Mutational analysis of a nanobody designed against a phage head-tail connector protein

The target was a phage head-tail connector protein with the sequence: MDMIELFKASVPEENSEELIMQYLDTAQSIILAHRFPFGTDRTEVEPQYKGLQLRIAIDLYNKRGAEGEKAHSENGVSRTYESSWVSQQLLDEIVPKAEVL

The starting nanobody, numbered sequentially rather than by an antibody scheme, was: QVQLQESGGGLVQAGGSLRLSCAASRSLDGLLTMNWYRQPPGMQRELVATIDFDGNIDYADSVKGRFTISRDRARNTVYLQMNSLKPEDTGVYYCNADLAVPGVPGPVDYWGQGTQVTVSS

Structure prediction before any mutation:
């Protein structure tokens, strides 16, 4: 079973694997940025963060419908806005780490 | 609903070994990670080892080279082999499973009751 199948188990109404992958990739980027604030060569989250990746991806997916209704008025702040749409409780699970690789 | 039950804890002298087991009450369909945490006396619970759904493994720095996590899918069990034990390894060891459960929005964490490990000097 892969992450797309795990996402579909939680969100059975979404059939677009391309869209699912976009949310999973976004969640991964958010985790890596918070985990390694000084940068990293990693392209995947550590095993311990795979559950959080799925949680963040689902959180973003669920809030996207509300964002879609507001998007025309908030175009200039979308980068900052995406980060602020993730529940702080989920972001608080990420323990910052310095990595020299 | 999934129930997790740890076993294999006990008292051991420094340099000794213990093997912890965590048995799940049923098959873990939708598993994301199986984890071992520990809570030293008077301290916060800390992650010790993780095995994800692909079998990728990660360890806390303090246990690398001494502890080994493994999974028996047929028995729905995860193990923690603890070698070269130190007094600093003393604590309650908890099993944790994180699952994507059909019909539940978002993954669900399941926790065992814990098993005491005491390492005497």
């Amino acid at each position: 079973m892969d992450m797309i199948e795990l996402f579909k188990a939680s969100v059975p109404e979404e059939n677009s694997e391309e869209l699912i992958m976009q949310y999973l990739d976004t969640a991964q980027s958010i985790i890596l940025a918070h985990r390694f604030p000084f940068g990293t060569d990693r392209t995947e989250v550590e095993p311990q963060y795979k559950g959080l990746q799925l949680r963040i991806a689902i959180d973003l997916y669920n809030k996207r419908g509300a964002e879609g209704e507001k998007a025309h008025s908030e175009n200039g702040v979308s980068r900052t806005y995406e980060s602020s749409w993730v529940s702080q409780q989920l972001l608080d699970e990420i323990v910052p780490k310095a990595e020299v690789l | 609903q999934v129930q997790l039950q740890e076993s294999g804890g006990g008292l051991v002298q420094a340099g000794g070994s213990l093997r912890l087991s965590c048995a799940a009450s049923r098959s873990l369909d939708g598993l994301l990670t199986m984890n071992w945490y520990r809570q030293p006396p008077g301290m916060q619970r800390e992650l010790v080892a993780t095995i994800d759904f692909d079998g990728n493994i990660d360890y806390a720095d303090s246990v690398k080279g001494r502890f080994t996590i493994s999974r028996d899918r047929a028995r729905n069990t995860v193990y923690l082999q603890m070698n070269s034990l130190k007094p600093e390894d003393t604590g309650v060891y908890y099993c944790n499973a994180d699952l994507a459960v059909p019909g539940v929005p978002g993954p669900v964490d399941y926790w065992g009751q814990g098993t005491q490990v005491t390492v005497s000097s």

All structures and outcomes reported here were computed, and none was measured experimentally.

The first design introduced G30Y in the binder's CDR1, where Gly30 only grazed target Met1 and Leu6. The variant looked like a far better binder than the starting design in the prediction. Tyr30 lay against target Met1, Leu6 and Ala9, although binder Asn56 lost contact with target Pro47. The large side chain probably covered surface that glycine could not reach. This design became the template, the best so far and the basis for further mutation.

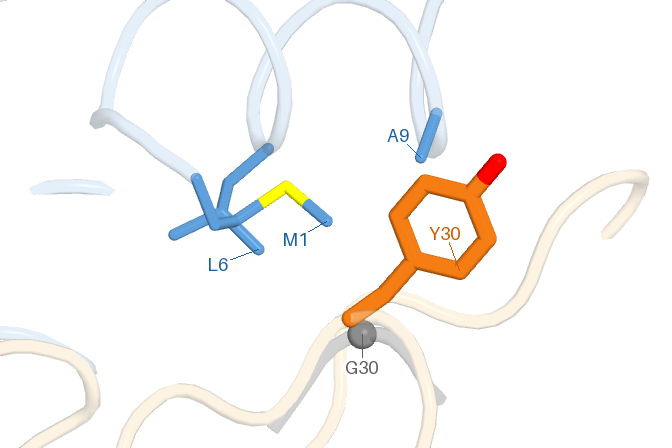
G30Y, with the old residue in gray, the new side chain in orange and target Met1, Leu6 and Ala9 in blue. Each close-up shows one of several predicted models, with close polar atoms joined by dashes; the description keeps to bonds found in a majority of the models.

D54R replaced a CDR2 aspartate that had marginal contact with target Met1. The model suggested that it severely hindered recognition, and the template was retained. No reliable binding pose emerged, so contacts could not explain the result, though repulsion from nearby target Lys50 was a possibility.

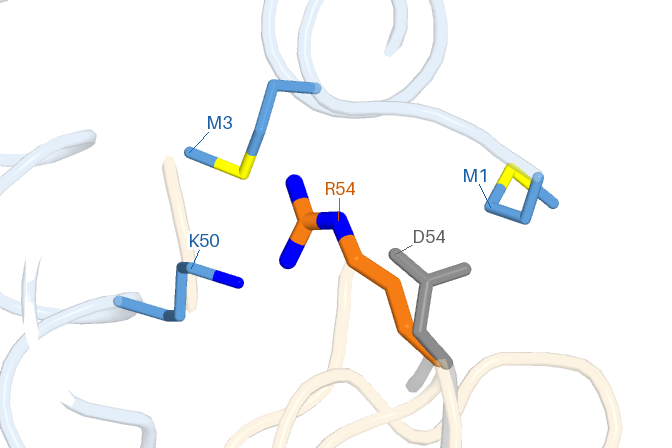
D54R overlaid on the template's pose, with target Met1, Met3 and Lys50.

D52G and D98H were made together. In CDR2, Asp52 rested on target Pro47 and formed a salt bridge with Lys50, while Asp98 in CDR3 paired with target Arg55. The predicted verdict was a large loss, and the variant could not be placed with confidence. Removing two salt bridges was the likely cause, but their contributions could not be separated.

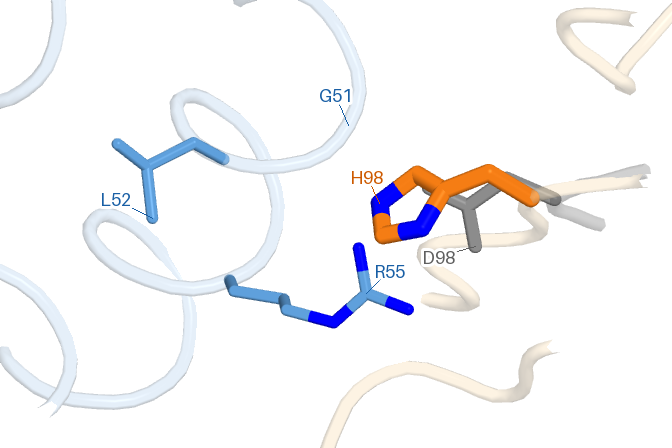
D98H overlaid on the template's pose, with target Gly51, Leu52 and Arg55.

D58F changed a CDR2 aspartate that touched target Pro47 and sat close to target Glu46. Versus the template, the variant was predicted to bind better. Phe58 packed against target Pro47 and Gln48, and binder Asn56 regained its contact with Pro47. The ring probably helped both by relieving repulsion between two acids and by adding packing surface. D58F joined G30Y in the template.

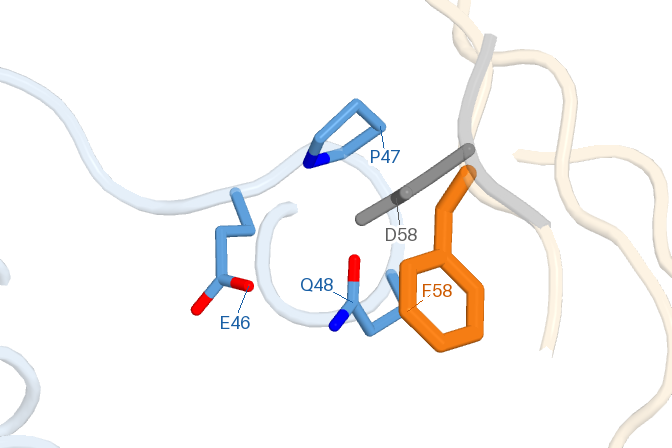
D58F beside target Glu46, Pro47 and Gln48.

The next design combined G106N and P107Y in CDR3. Gly106 brushed target Ser10 and Ile58, while Pro107 lay on target Leu54 and Arg55 and made a backbone hydrogen bond to the latter. In the model, this looked like a far worse binder, and it was set aside. Its pose was uncertain; the larger residues may have crowded the target helix or altered a loop shape set by glycine and proline.

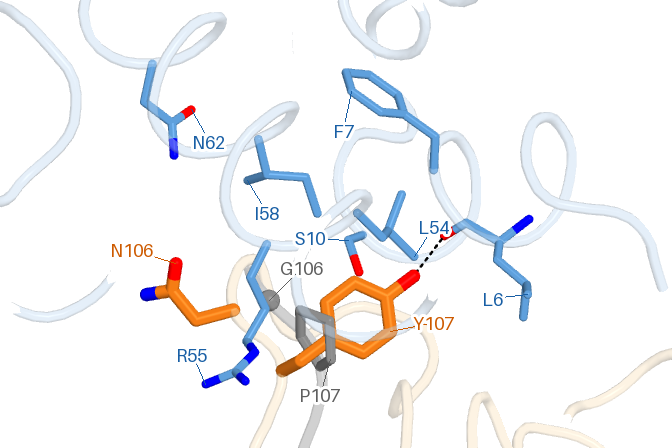
G106N and P107Y, with target residues including Ser10, Leu54, Arg55 and Ile58.

L32E was paired with I57G. Leu32 in CDR1 nestled among target Met3, Leu6, Gly51 and Leu54, whereas Ile57 in CDR2 scarcely reached target Pro47. The model suggested that the pair greatly hindered recognition, and neither was kept. No dependable pose was found. A charge in that nonpolar patch was plausibly costly, though glycine may also have loosened CDR2.

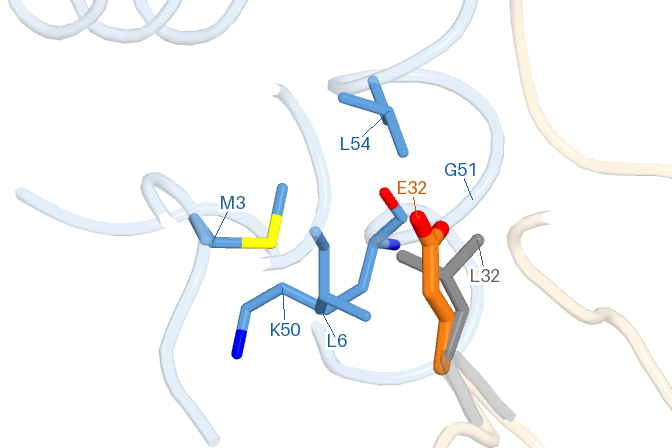
L32E overlaid on the template's pose, with target Met3, Leu6, Lys50, Gly51 and Leu54.

I57V shortened the same CDR2 isoleucine at the edge of target Pro47. The computed verdict was neutral, leaving the template unchanged. Val57 made similarly faint contact, suggesting that the missing carbon had contributed little.

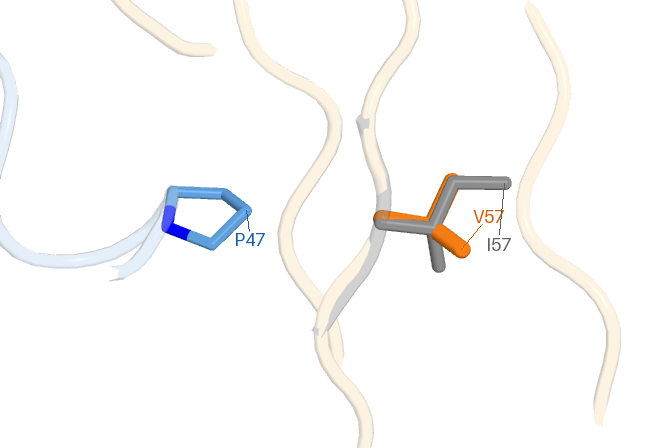
I57V beside target Pro47.

D98S and G106R altered the CDR3 partner of target Arg55 and the glycine bordering target Ser10 and Ile58. Versus the template, this design was predicted to bind far worse and was dropped. The model could not position it reliably. Losing a salt bridge, adding positive charge near Arg55, or both could have been responsible.

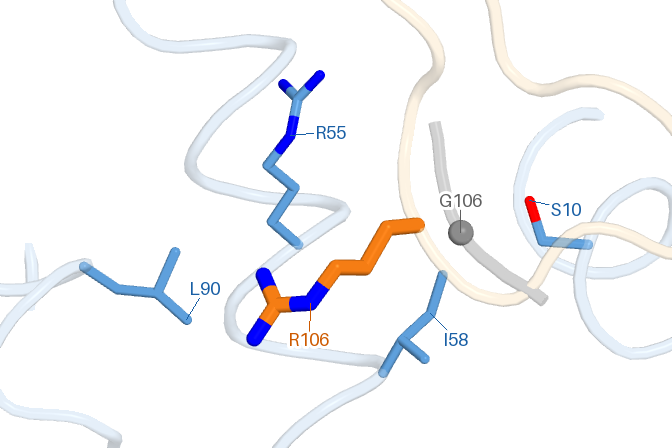
G106R overlaid on the template's pose, with target Ser10, Arg55, Ile58 and Leu90.

D54R, at the aspartate skirting target Met1, was then applied to the template containing Phe58. The variant again looked like a far worse binder in the prediction and was not retained. Its pose was also doubtful, but the repeat suggested that arginine was poorly tolerated here despite the aspartate's sparse contact.

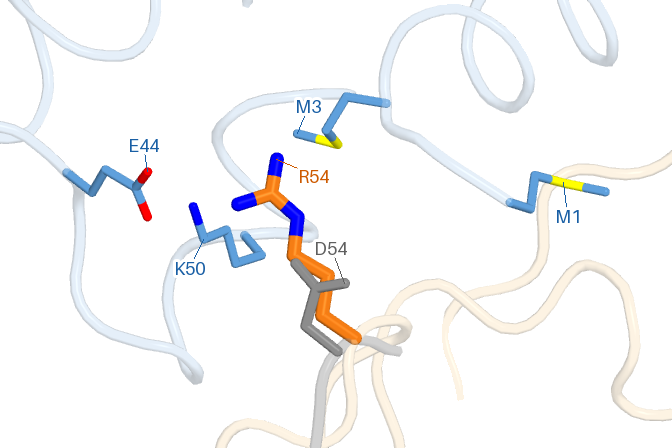
D54R with target Met1, Met3, Glu44 and Lys50.

A100V enlarged a CDR3 alanine that rested on target Leu6. The model suggested no appreciable effect on recognition, so Ala100 stayed. Val100 also reached target Ala9 and Ser10, and binder Gly106 gained a backbone hydrogen bond to Ser10. The contacts did not explain why these additions brought no benefit.

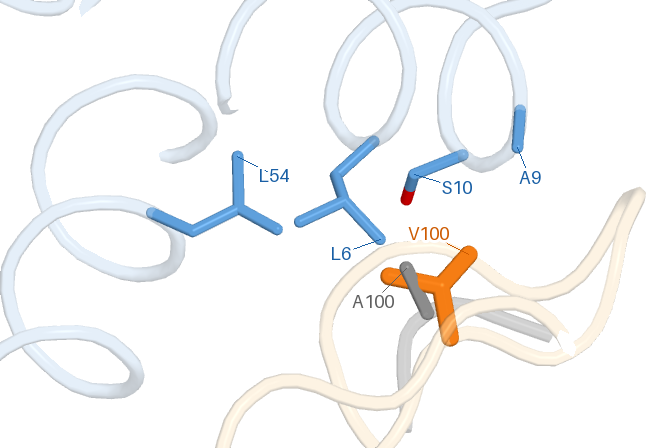
A100V with target Leu6, Ala9, Ser10 and Leu54.

I57T put a polar group in place of the CDR2 isoleucine that grazed target Pro47. The predicted verdict was neutral, and the template stood. Thr57 remained peripheral, while binder Phe58 lost its packing against Pro47. Position 57 appeared to accept either polar or nonpolar beta-branched residues.

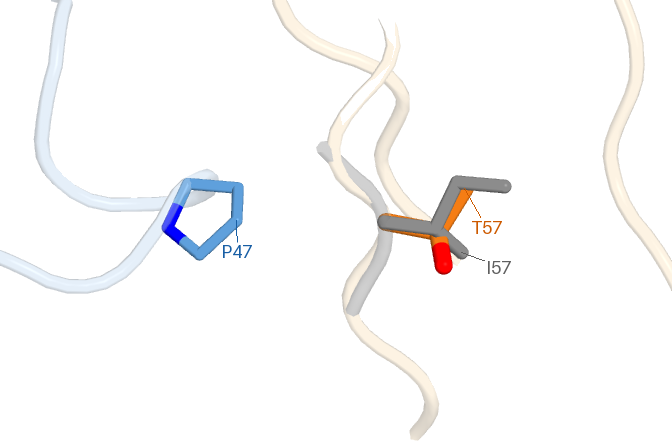
I57T beside target Pro47.

L32K replaced the CDR1 leucine lying among target Met3, Leu6, Gly51 and Leu54. Versus the template, it was expected to bind far worse and was discarded. No trustworthy pose resulted, but this single mutation supported the inference that the nonpolar patch disfavored a charged side chain.

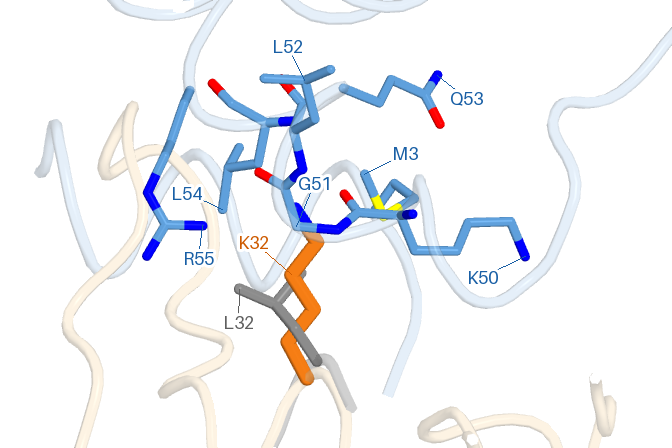
L32K overlaid on the template's pose, with target residues including Met3, Lys50, Gly51 and Leu54.

L32I changed that same leucine and was accompanied by V104R in CDR3, where valine had only fringe contact with target Ser10. The modelled variant looked like a better binder than the template. Ile32 packed against target Lys50, Gly51 and Leu54 but no longer Met3 or Leu6, binder Phe53 lost its Lys50 contact, and Arg104 remained marginal. Isoleucine may have fitted the helix better while staying nonpolar, but neither mutation could be credited alone. Both entered the template.

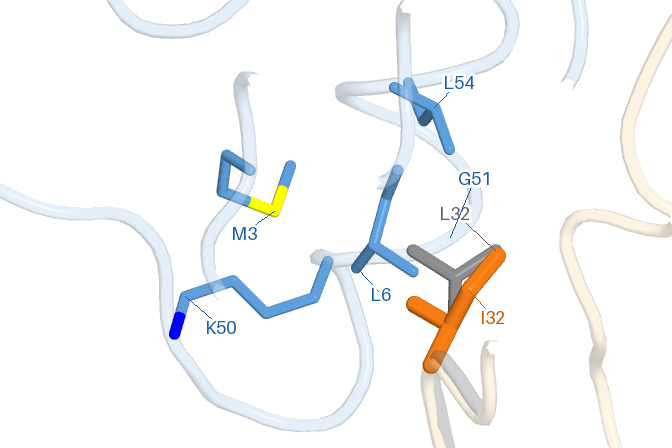
L32I with target Met3, Leu6, Lys50, Gly51 and Leu54.

P107K replaced the CDR3 proline seated on target Leu54 and Arg55. The model suggested that it strongly hindered recognition, and proline was kept. The binding pose was unresolved. As with the earlier tyrosine, the loop may have lost a compact, rigid contact, and lysine may also have repelled Arg55.

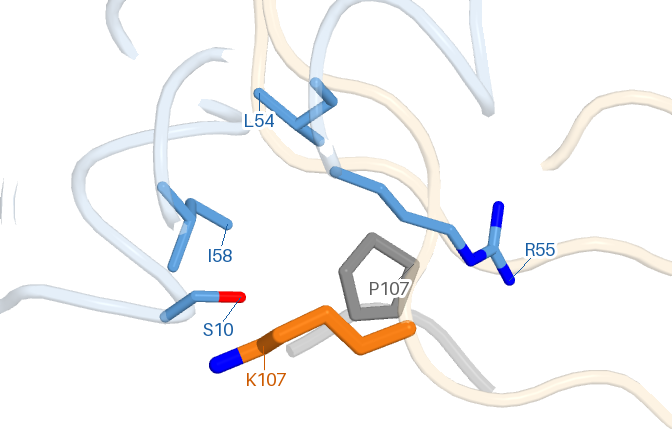
P107K overlaid on the template's pose, with target Ser10, Leu54, Arg55 and Ile58.

P102E changed another CDR3 proline, which lightly brushed target Ala9. The computed verdict was a loss, and the mutation was not adopted. Glu102 made equally little contact, so the interface offered no explanation; greater loop flexibility was one possibility.

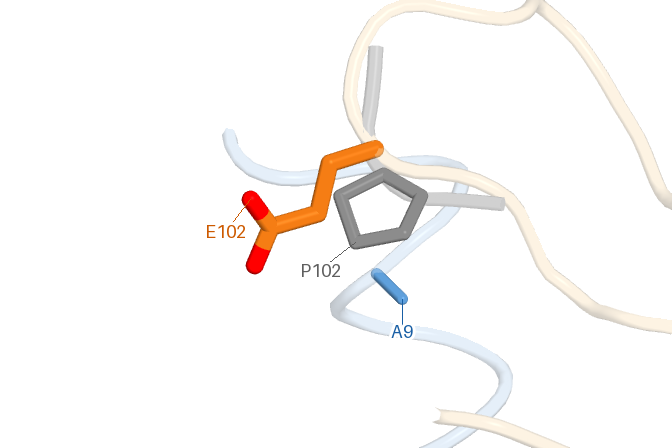
P102E beside target Ala9.

T50L was combined with V101L. Thr50 in CDR2 lay against target Pro47 and Gln48, and Val101 in CDR3 hardly met target Ala9. Versus the template, the design was predicted to bind far worse and was set aside. Both leucines kept those contacts, but binder Tyr30, Leu47 and Phe58 lost their packing against target Leu6, Gln48 and Pro47, respectively. Extra bulk at either position may have shifted the binder.

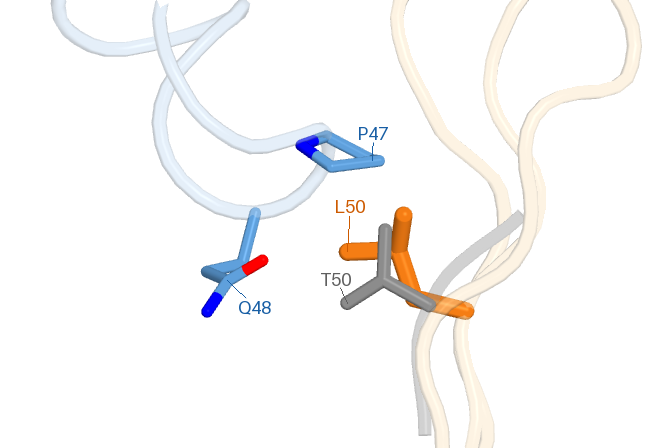
T50L beside target Pro47 and Gln48.

Y30R and R104T replaced the binder tyrosine covering target Met1, Leu6 and Ala9 and the binder arginine bordering target Ser10. In the prediction, the variant looked like neither a better nor a worse binder, and the template was retained. Arg30 only skimmed target Met1, Glu5, Leu6 and Ala9, while binder Thr104 and Gly106 gained backbone hydrogen bonds to Ser10. These bonds may have offset the lost aromatic packing.

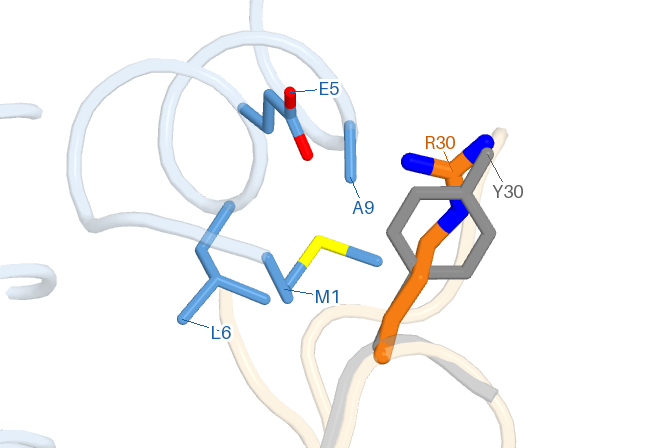
Y30R with target Met1, Glu5, Leu6 and Ala9.

The best design overall carried G30Y, L32I, D58F and V104R. It was predicted to bind far better than the starting nanobody, and its interface was modelled with confidence.

Its sequence was: QVQLQESGGGLVQAGGSLRLSCAASRSLDYLITMNWYRQPPGMQRELVATIDFDGNIFYADSVKGRFTISRDRARNTVYLQMNSLKPEDTGVYYCNADLAVPGRPGPVDYWGQGTQVTVSS

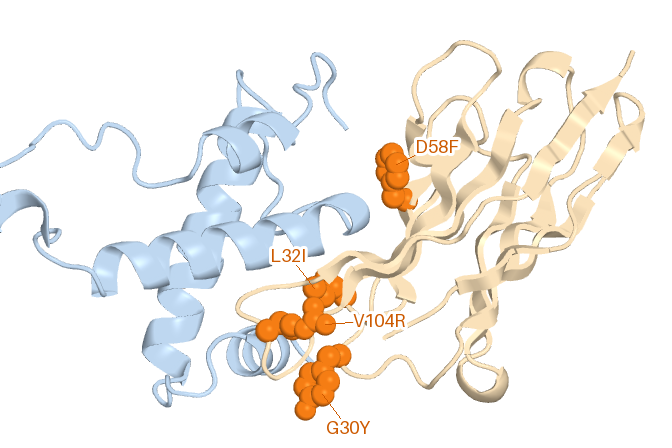
The final complex, with the target in pale blue, the binder in pale orange and the mutated side chains as orange spheres.

Overall, the predictions favored nonpolar packing supported by acidic partners for the target's basic residues. They favored tyrosine at binder position 30 over target Met1, Leu6 and Ala9, an aliphatic residue at 32 against target Gly51 and Leu54, and phenylalanine rather than an acid at 58, near target Glu46 to Gln48. The best design kept salt bridges from binder Asp52 to target Lys50 and from binder Asp98 and Asp109 to target Arg55, with binder Pro107 against target Leu54 and Arg55. Binder Leu47, Thr50, Phe53, Asn56 and Ala100 completed the interface, and position 57 tolerated valine or threonine.

The predictions disfavored lysine at binder position 32 or 107, arginine at 54 and glutamate at 102. On the weaker evidence of paired mutations, they also disfavored removing Asp52 or Asp98, placing glutamate at 32 or glycine at 57, and enlarging residues 50, 101, 106 or 107.